# Designing a minibinder against a PUA-like protein

The target is a PUA-like protein: MKQLGFVSELIPLVLSGEKTITWRRQPYDFDILPGDVLEFVESVTRKPFARAKIVSVNNTTFGGMRHEDKEGHEKFVSEEEMYRTYSGYFGYSVTGSSLVKVIKFKLI

The starting binder is: SKEELIAKFKRMFREAKALYKAGKLTAEDAAELRALKKRVLAVATEAELEEVMADLGGEQLFPVLFQH

Predicted complex (target, then binder):
């Protein structure tokens, strides 16, 4: 079963249903497709905490994300803060032209 | 100071990398490192952040720590 990691502080938000979207770097290490069932794990320990069905996958750029790509994701006060934050997450400079995989999921 | 905070983050990142490679990094250690990174982000200039990312980016641990 394919696995998707989350930092421990986001696990409560995923379990509560507040977080239903994750943004990952593109290209990603393996294919994630609508209808896939993934095991959600804590990112460091790989301890399972949930299973989810992938509802949709949108491969786009940060500047190309639509409202629906952000609804269900952590919010940012500005695009500048978002780019700065995701530069820190991905380990390279992120701008509006940077590639991103938008994954929407539903816990099962 | 800002310089001390950035230096502390780099040290803790390198220590976390060693623990991760040994299979000993805990979720709590990783959360602490992420909290420190947030403090760095609050005070660092773009140039300083780019330098930090260049020093630490590309390490196998980096994507693991920041899966959001």
């Amino acid at each position: 079963m394919k696995q998707l990691g989350f930092v421990s502080e986001l696990i409560p938000l995923v379990l509560s249903g507040e977080k239903t979207i994750t943004w990952r770097r593109q290209p990603y290490d393996f294919d994630i497709l609508p209808g896939d069932v993934l095991e959600f794990v804590e990112s460091v320990t790989r301890k399972p905490f949930a299973r989810a069905k992938i509802v949709s996958v949108n491969n786009t750029t940060f500047g190309g994300m639509r409202h629906e790509d952000k609804e269900g994701h952590e919010k940012f006060v500005s695009e500048e803060e978002m780019y700065r934050t995701y530069s820190g997450y991905f380990g390279y400079s992120v701008t509006g032209s940077s590639l991103v995989k938008v994954i929407k999921f539903k816990l099962i | 100071s800002k310089e001390e905070l950035i230096a502390k983050f780099k040290r803790m990142f390198r220590e976390a990398k060693a623990l991760y490679k040994a299979g000993k990094l805990t979720a709590e250690d990783a959360a602490e490192l992420r909290a420190l990174k947030k403090r760095v982000l609050a005070v660092a200039t773009e140039a300083e952040l780019e330098e930090v990312m260049a020093d630490l980016g590309g390490e196998q641990l980096f994507p693991v720590l920041f899966q959001h």

Every structure and every change in binding described here comes from computation, not from measurement.

## The binder's helices and tail

Step 1. With arginine in place of Met53 and lysine in place of Pro63, where does the binder stand relative to the starting design, our first reference?

Result: Far behind the reference in predicted binding. Neither original residue has a steady contact with the target, and the variant cannot be placed on it reliably, so contacts do not explain the loss.

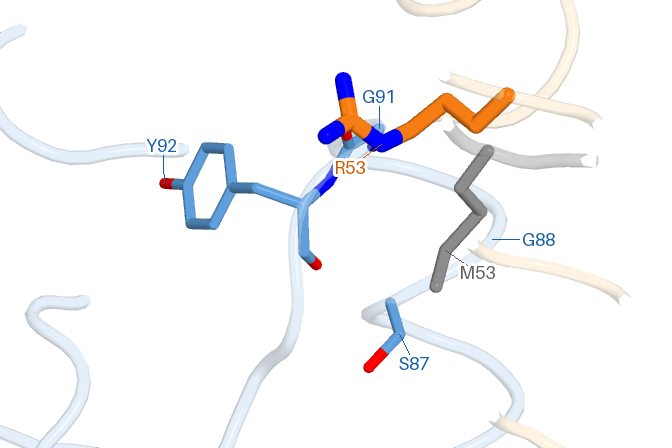
Arginine (orange) in place of Met53 (gray), overlaid on the earlier design's pose, with target Ser87, Gly88, Gly91 and Tyr92 in blue. Throughout, dashed lines are the polar contacts of just the one model drawn; the discussion ignores those that don't recur across predictions.

Step 2. What would you expect glutamine in place of Ala27 and phenylalanine in place of Leu65 to do to binding?

Result: Weaken it greatly, the prediction says. In the reference, binder Ala27 rests against target Glu42, and Leu65 grazes target Val7. The variant has no dependable bound position. Either larger side chain might crowd the fit.

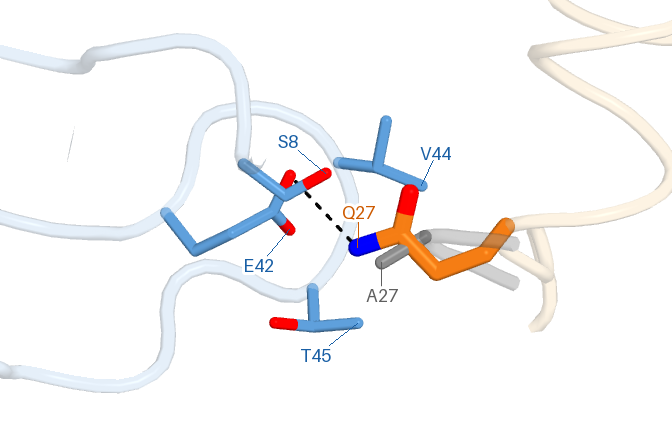
Glutamine in place of Ala27, with target Ser8, Glu42, Val44 and Thr45.

Step 3. Do leucine in place of Ala30 and glutamate in place of Phe66 make this a weaker binder?

Result: Yes, it is predicted to be much weaker. Binder Ala30 brushes target Val44, and Phe66 lies against target Tyr89. With the substitutions, no convincing complex emerges. Trading an aromatic ring for a charge could be costly, as could the bulk at position 30.

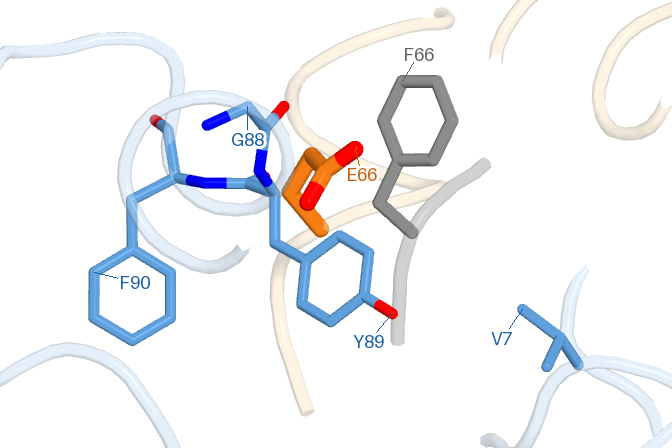
Glutamate in place of Phe66, overlaid on the earlier design's pose, with target Val7 and Tyr89.

Step 4. With lysine in place of Pro63 and aspartate in place of Gln67, would the binder lose grip?

Result: No, its predicted grip tightens, and this variant becomes the reference. Like the glutamine, binder Asp67 touches target Gly5 and Ser43 and makes a backbone hydrogen bond with Val7. It adds a salt bridge, a pairing of opposite charges, with target Arg24. Binder Lys63 gains contact with target Arg25, although both are positive. The bridge is a plausible source of the gain, but neither substitution is tested alone.

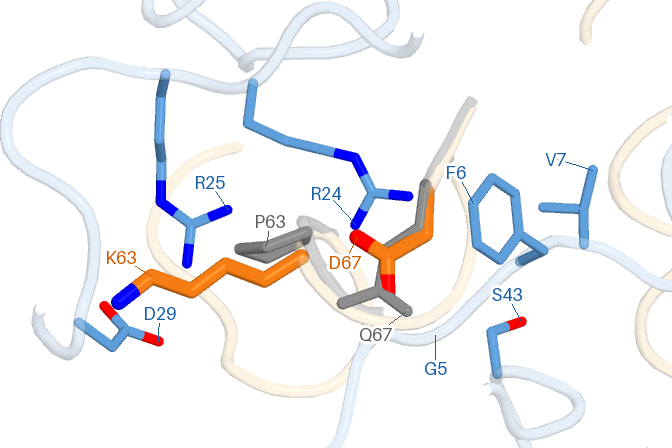
Aspartate in place of Gln67 and lysine in place of Pro63, with target Val7, Arg24 and Arg25.

Step 5. Suppose the binder takes aspartate in place of Phe62 and glutamine in place of Asp67. What happens to binding?

Result: It is expected to weaken sharply. Binder Phe62 covers target Gly88, Phe90 and Gly91, whereas aspartate finds no lasting contact. Restoring Gln67 removes the bridge to target Arg24, and binder Lys63 slips off target Arg25. Two patches suffer together, so the blame cannot be divided.

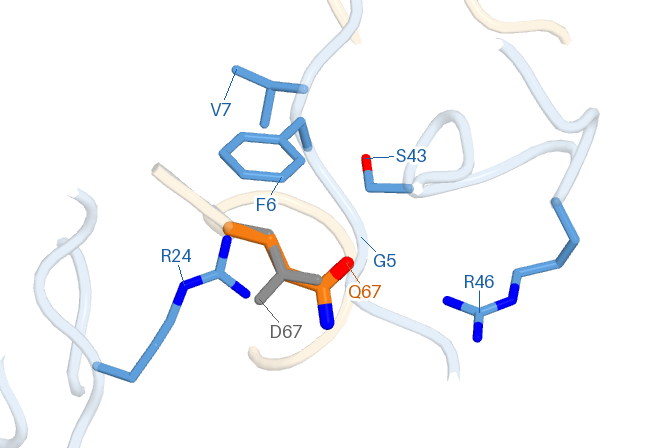
Glutamine in place of Asp67, with target Gly5, Val7, Arg24 and Ser43.

Step 6. Where do glycine in place of Ala27 and phenylalanine in place of Leu65 leave the binder?

Result: Far behind the reference, as computed. Binder Ala27 had met target Glu42, with Leu65 just reaching target Val7, but now the whole placement is uncertain. Phe65 is a suspect shared with step 2, yet both steps also replace Ala27, and glycine tends to destabilize helices.

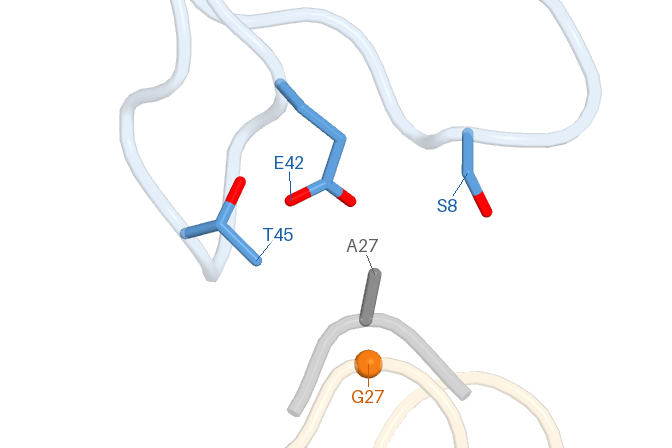
Glycine in place of Ala27, with target Ser8, Glu42 and Thr45.

## The target surface from Arg84 to Ser93

Step 7. What, if anything, should serine in place of Glu46 do to the binder's strength?

Result: It is predicted to weaken binding. Glu46, on the binder's third helix, forms a salt bridge with target Arg84. Short, neutral serine hardly reaches that arginine. As this is the only substitution, it suggests that the charge pair matters.

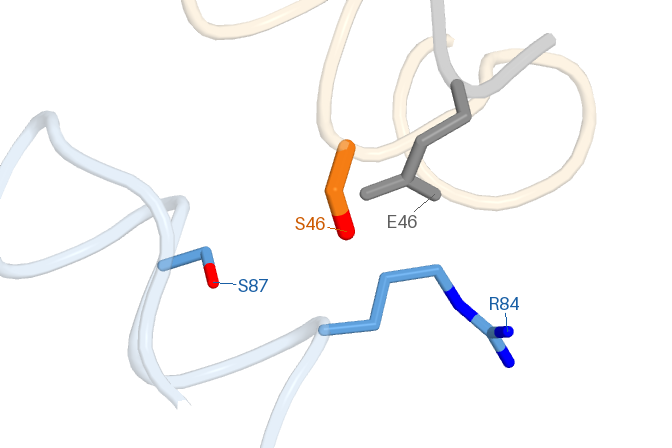
Serine in place of Glu46, with target Arg84 and Ser87.

Step 8. Does leucine in place of Phe62 weaken the binder?

Result: Yes, modelled binding is weaker. Leucine is hydrophobic too, but it loses the ring's contacts with target Gly88, Phe90 and Gly91. Glycines leave the backbone exposed, and a broad, flat ring probably covers such a surface better than a branched side chain.

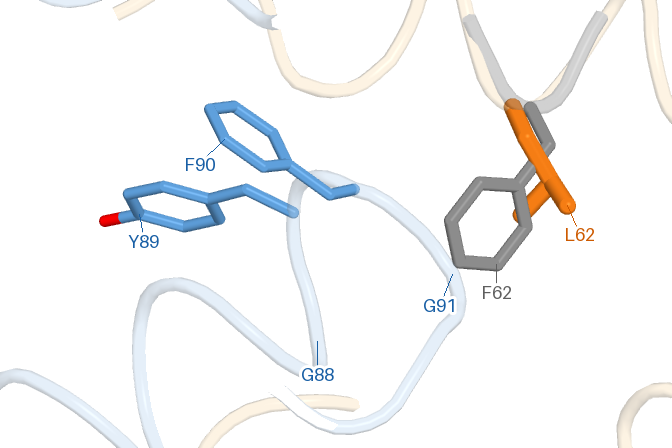
Leucine in place of Phe62, with target Gly88, Tyr89, Phe90 and Gly91.

Step 9. Would the binder lose grip with tryptophan in place of Gly57 and methionine in place of Leu65?

Result: Yes, its computed grip loosens. Binder Gly57, in a loop, skims target Phe90 and Gly91, while tryptophan settles against Gly91. Binder Met65 keeps a faint contact with target Val7 and adds one with Val44. These contacts do not explain the decline; perhaps the loop needs glycine's flexibility.

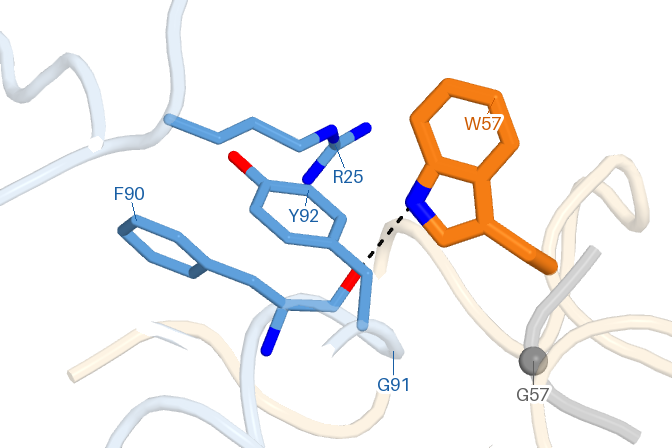
Tryptophan in place of Gly57, with target Arg25, Phe90, Gly91 and Tyr92.

Step 10. Suppose the binder has arginine in place of Lys17 and glutamine in place of Lys37. How does binding respond?

Result: It is predicted to improve, and both substitutions enter the reference. Binder position 17 has no stable target contact with either residue. Gln37, on the second helix, lies against target Gly88 and hydrogen-bonds to its backbone, just as lysine does. Elsewhere, binder Met53 gains contact with target Gly88, and Asp67 with target Phe6. The benefit may be indirect, and cannot be assigned to either substitution.

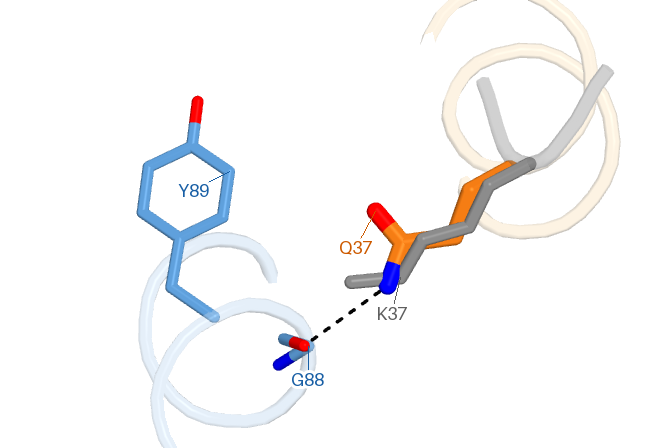
Glutamine in place of Lys37, with target Gly88 and Tyr89.

Step 11. Where does a binder with methionine in place of Leu41 stand?

Result: Ahead in predicted binding, so it becomes the reference. Methionine keeps the backbone hydrogen bond to target Arg84 and also nestles against Arg84 and Gly88. Its longer, flexible side chain seems to reach surface that leucine misses. Nearby, binder Met53 exchanges its contact with target Gly88 for one with Ser87.

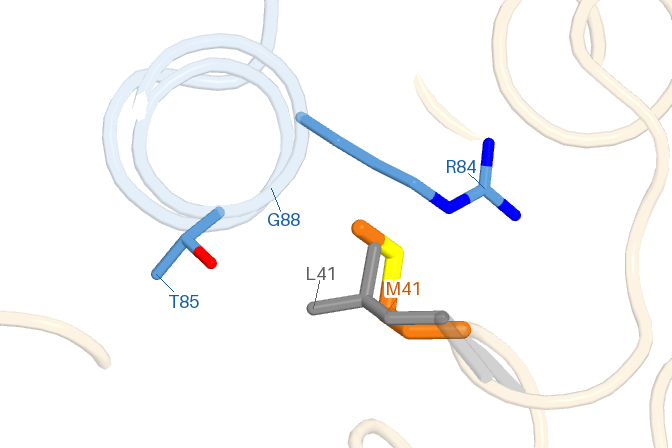
Methionine in place of Leu41, with target Arg84, Thr85 and Gly88.

Step 12. What would you expect from arginine in place of Met53, this time alone?

Result: A large drop in predicted binding. Binder Met53 now lies against target Ser87, Gly91 and Tyr92, of which arginine keeps only Gly91. Binder Leu49 and Phe62 also lose contact with target Arg84 and Gly88, respectively, and a new salt bridge from Lys63 to target Asp29 does not compensate. An uncharged side chain seems to fit better here, which may also bear on step 1.

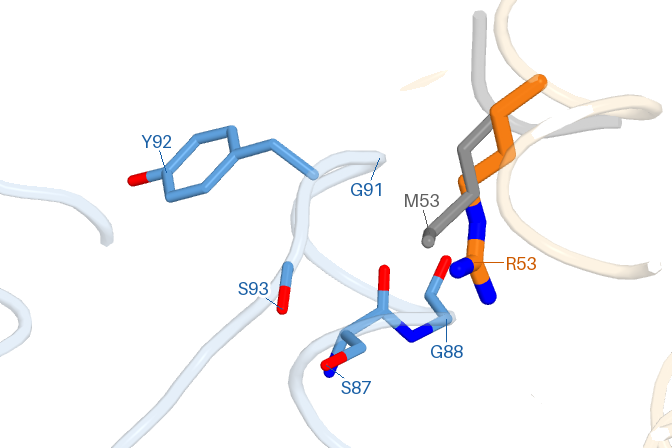
Arginine in place of Met53, with target Ser87, Gly91 and Tyr92.

## Around the interface: target Glu42, Arg84 and Arg24

Step 13. Do isoleucine in place of Ala27 and alanine in place of Val64 make a weaker binder?

Result: Yes, weaker by prediction. Binder Ile27 keeps the contact with target Glu42 and adds Ser8 and Thr45, while Ala64 retains the backbone hydrogen bond to target Ser43. However, among other shifts, binder Arg34 loses its hydrogen bond to target Ser8. Isoleucine may disturb that neighbor, though the smaller residue at 64 could also matter.

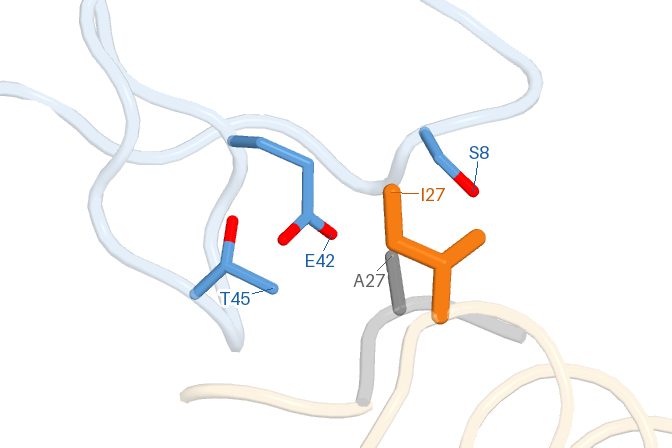
Isoleucine in place of Ala27, with target Ser8, Glu42 and Thr45.

Step 14. With glutamate in place of Asp55, would the binder lose grip?

Result: No, its predicted grip stays about the same, and the reference is kept. Neither residue engages the target steadily from this spot on the third helix, and the charge is unchanged.

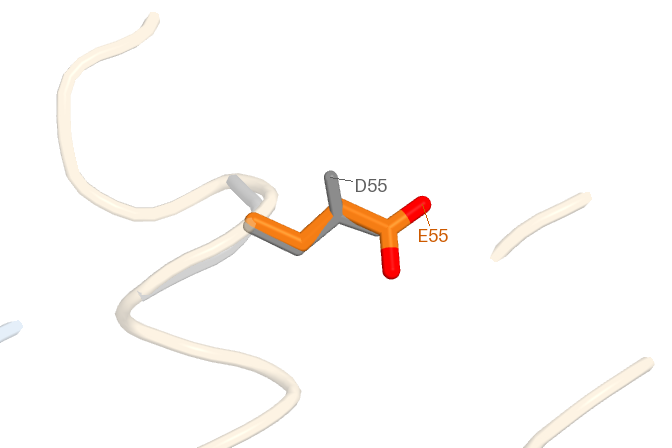
Glutamate in place of Asp55, with no target residue close enough to draw.

Step 15. Suppose the binder carries alanine in place of Glu15 and valine in place of Glu46. What becomes of binding?

Result: It is expected to weaken greatly. Binder position 15 has no regular target contact before or after. Val46 touches target Arg84 and Ser93 but cannot form the salt bridge, and binder Met41 loses its hold on Arg84 too. This agrees with step 7, although Ala15 may contribute.

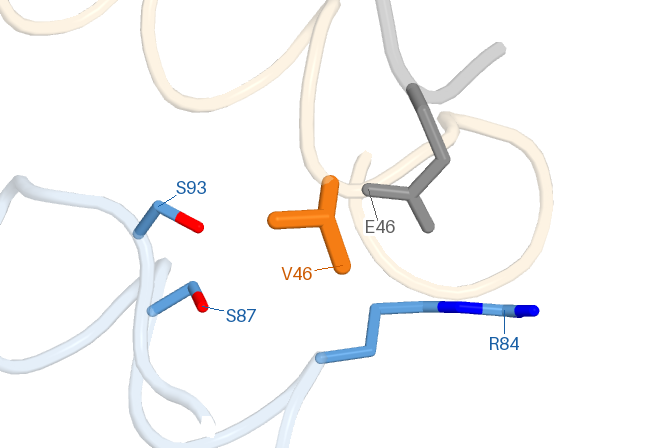
Valine in place of Glu46, with target Arg84, Ser87 and Ser93.

Step 16. Where does the binder stand with glutamine in place of Lys63 and asparagine in place of Asp67?

Result: Behind the reference in modelled binding. Binder Gln63 replaces the like-charge pairing at target Arg25 with a hydrogen bond, while Asn67 reduces the salt bridge at target Arg24 to a hydrogen bond. Binder Gln37 also loses its bond to target Gly88. The lost attraction may outweigh the relieved repulsion.

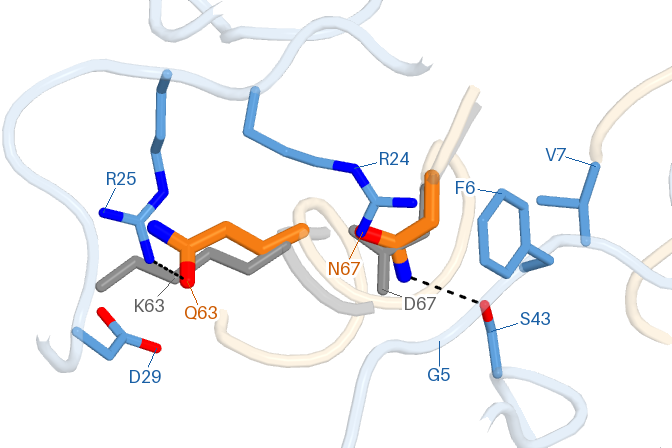
Asparagine in place of Asp67 and glutamine in place of Lys63, with target Val7, Arg24 and Arg25.

## The whole interface

The best design comes from step 11 and is predicted to bind far better than the start. It carries Arg17, Gln37, Met41, Lys63 and Asp67: SKEELIAKFKRMFREARALYKAGKLTAEDAAELRALQKRVMAVATEAELEEVMADLGGEQLFKVLFDH

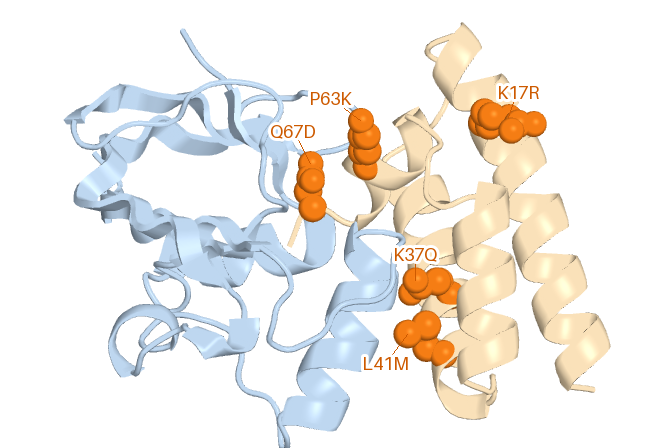
The final complex, with the target pale blue, the binder pale orange and side chains that differ from the start as orange spheres.

The predictions favor acidic binder residues facing the target's arginines: Glu46 for Arg84 and, on evidence from paired substitutions, Asp67 for Arg24. Along the target stretch from Arg84 to Tyr92, they favor flexible methionines at binder positions 41 and 53 and an aromatic ring at 62. The individual value of Arg17, Gln37 and Lys63 remains unresolved.

The modelled interface also rests on binder Phe66 and His68 against target Tyr89, and on binder Arg34 pairing with target Glu9, though positions 34 and 68 are never varied.

The predictions argue against neutralizing either acid, putting arginine at 53 or removing the ring at 62. More tentatively, since these positions change only in pairs, they favor keeping binder Ala27, Ala30 and Gly57 small and leaving Val64, Leu65 and Phe66 as they are.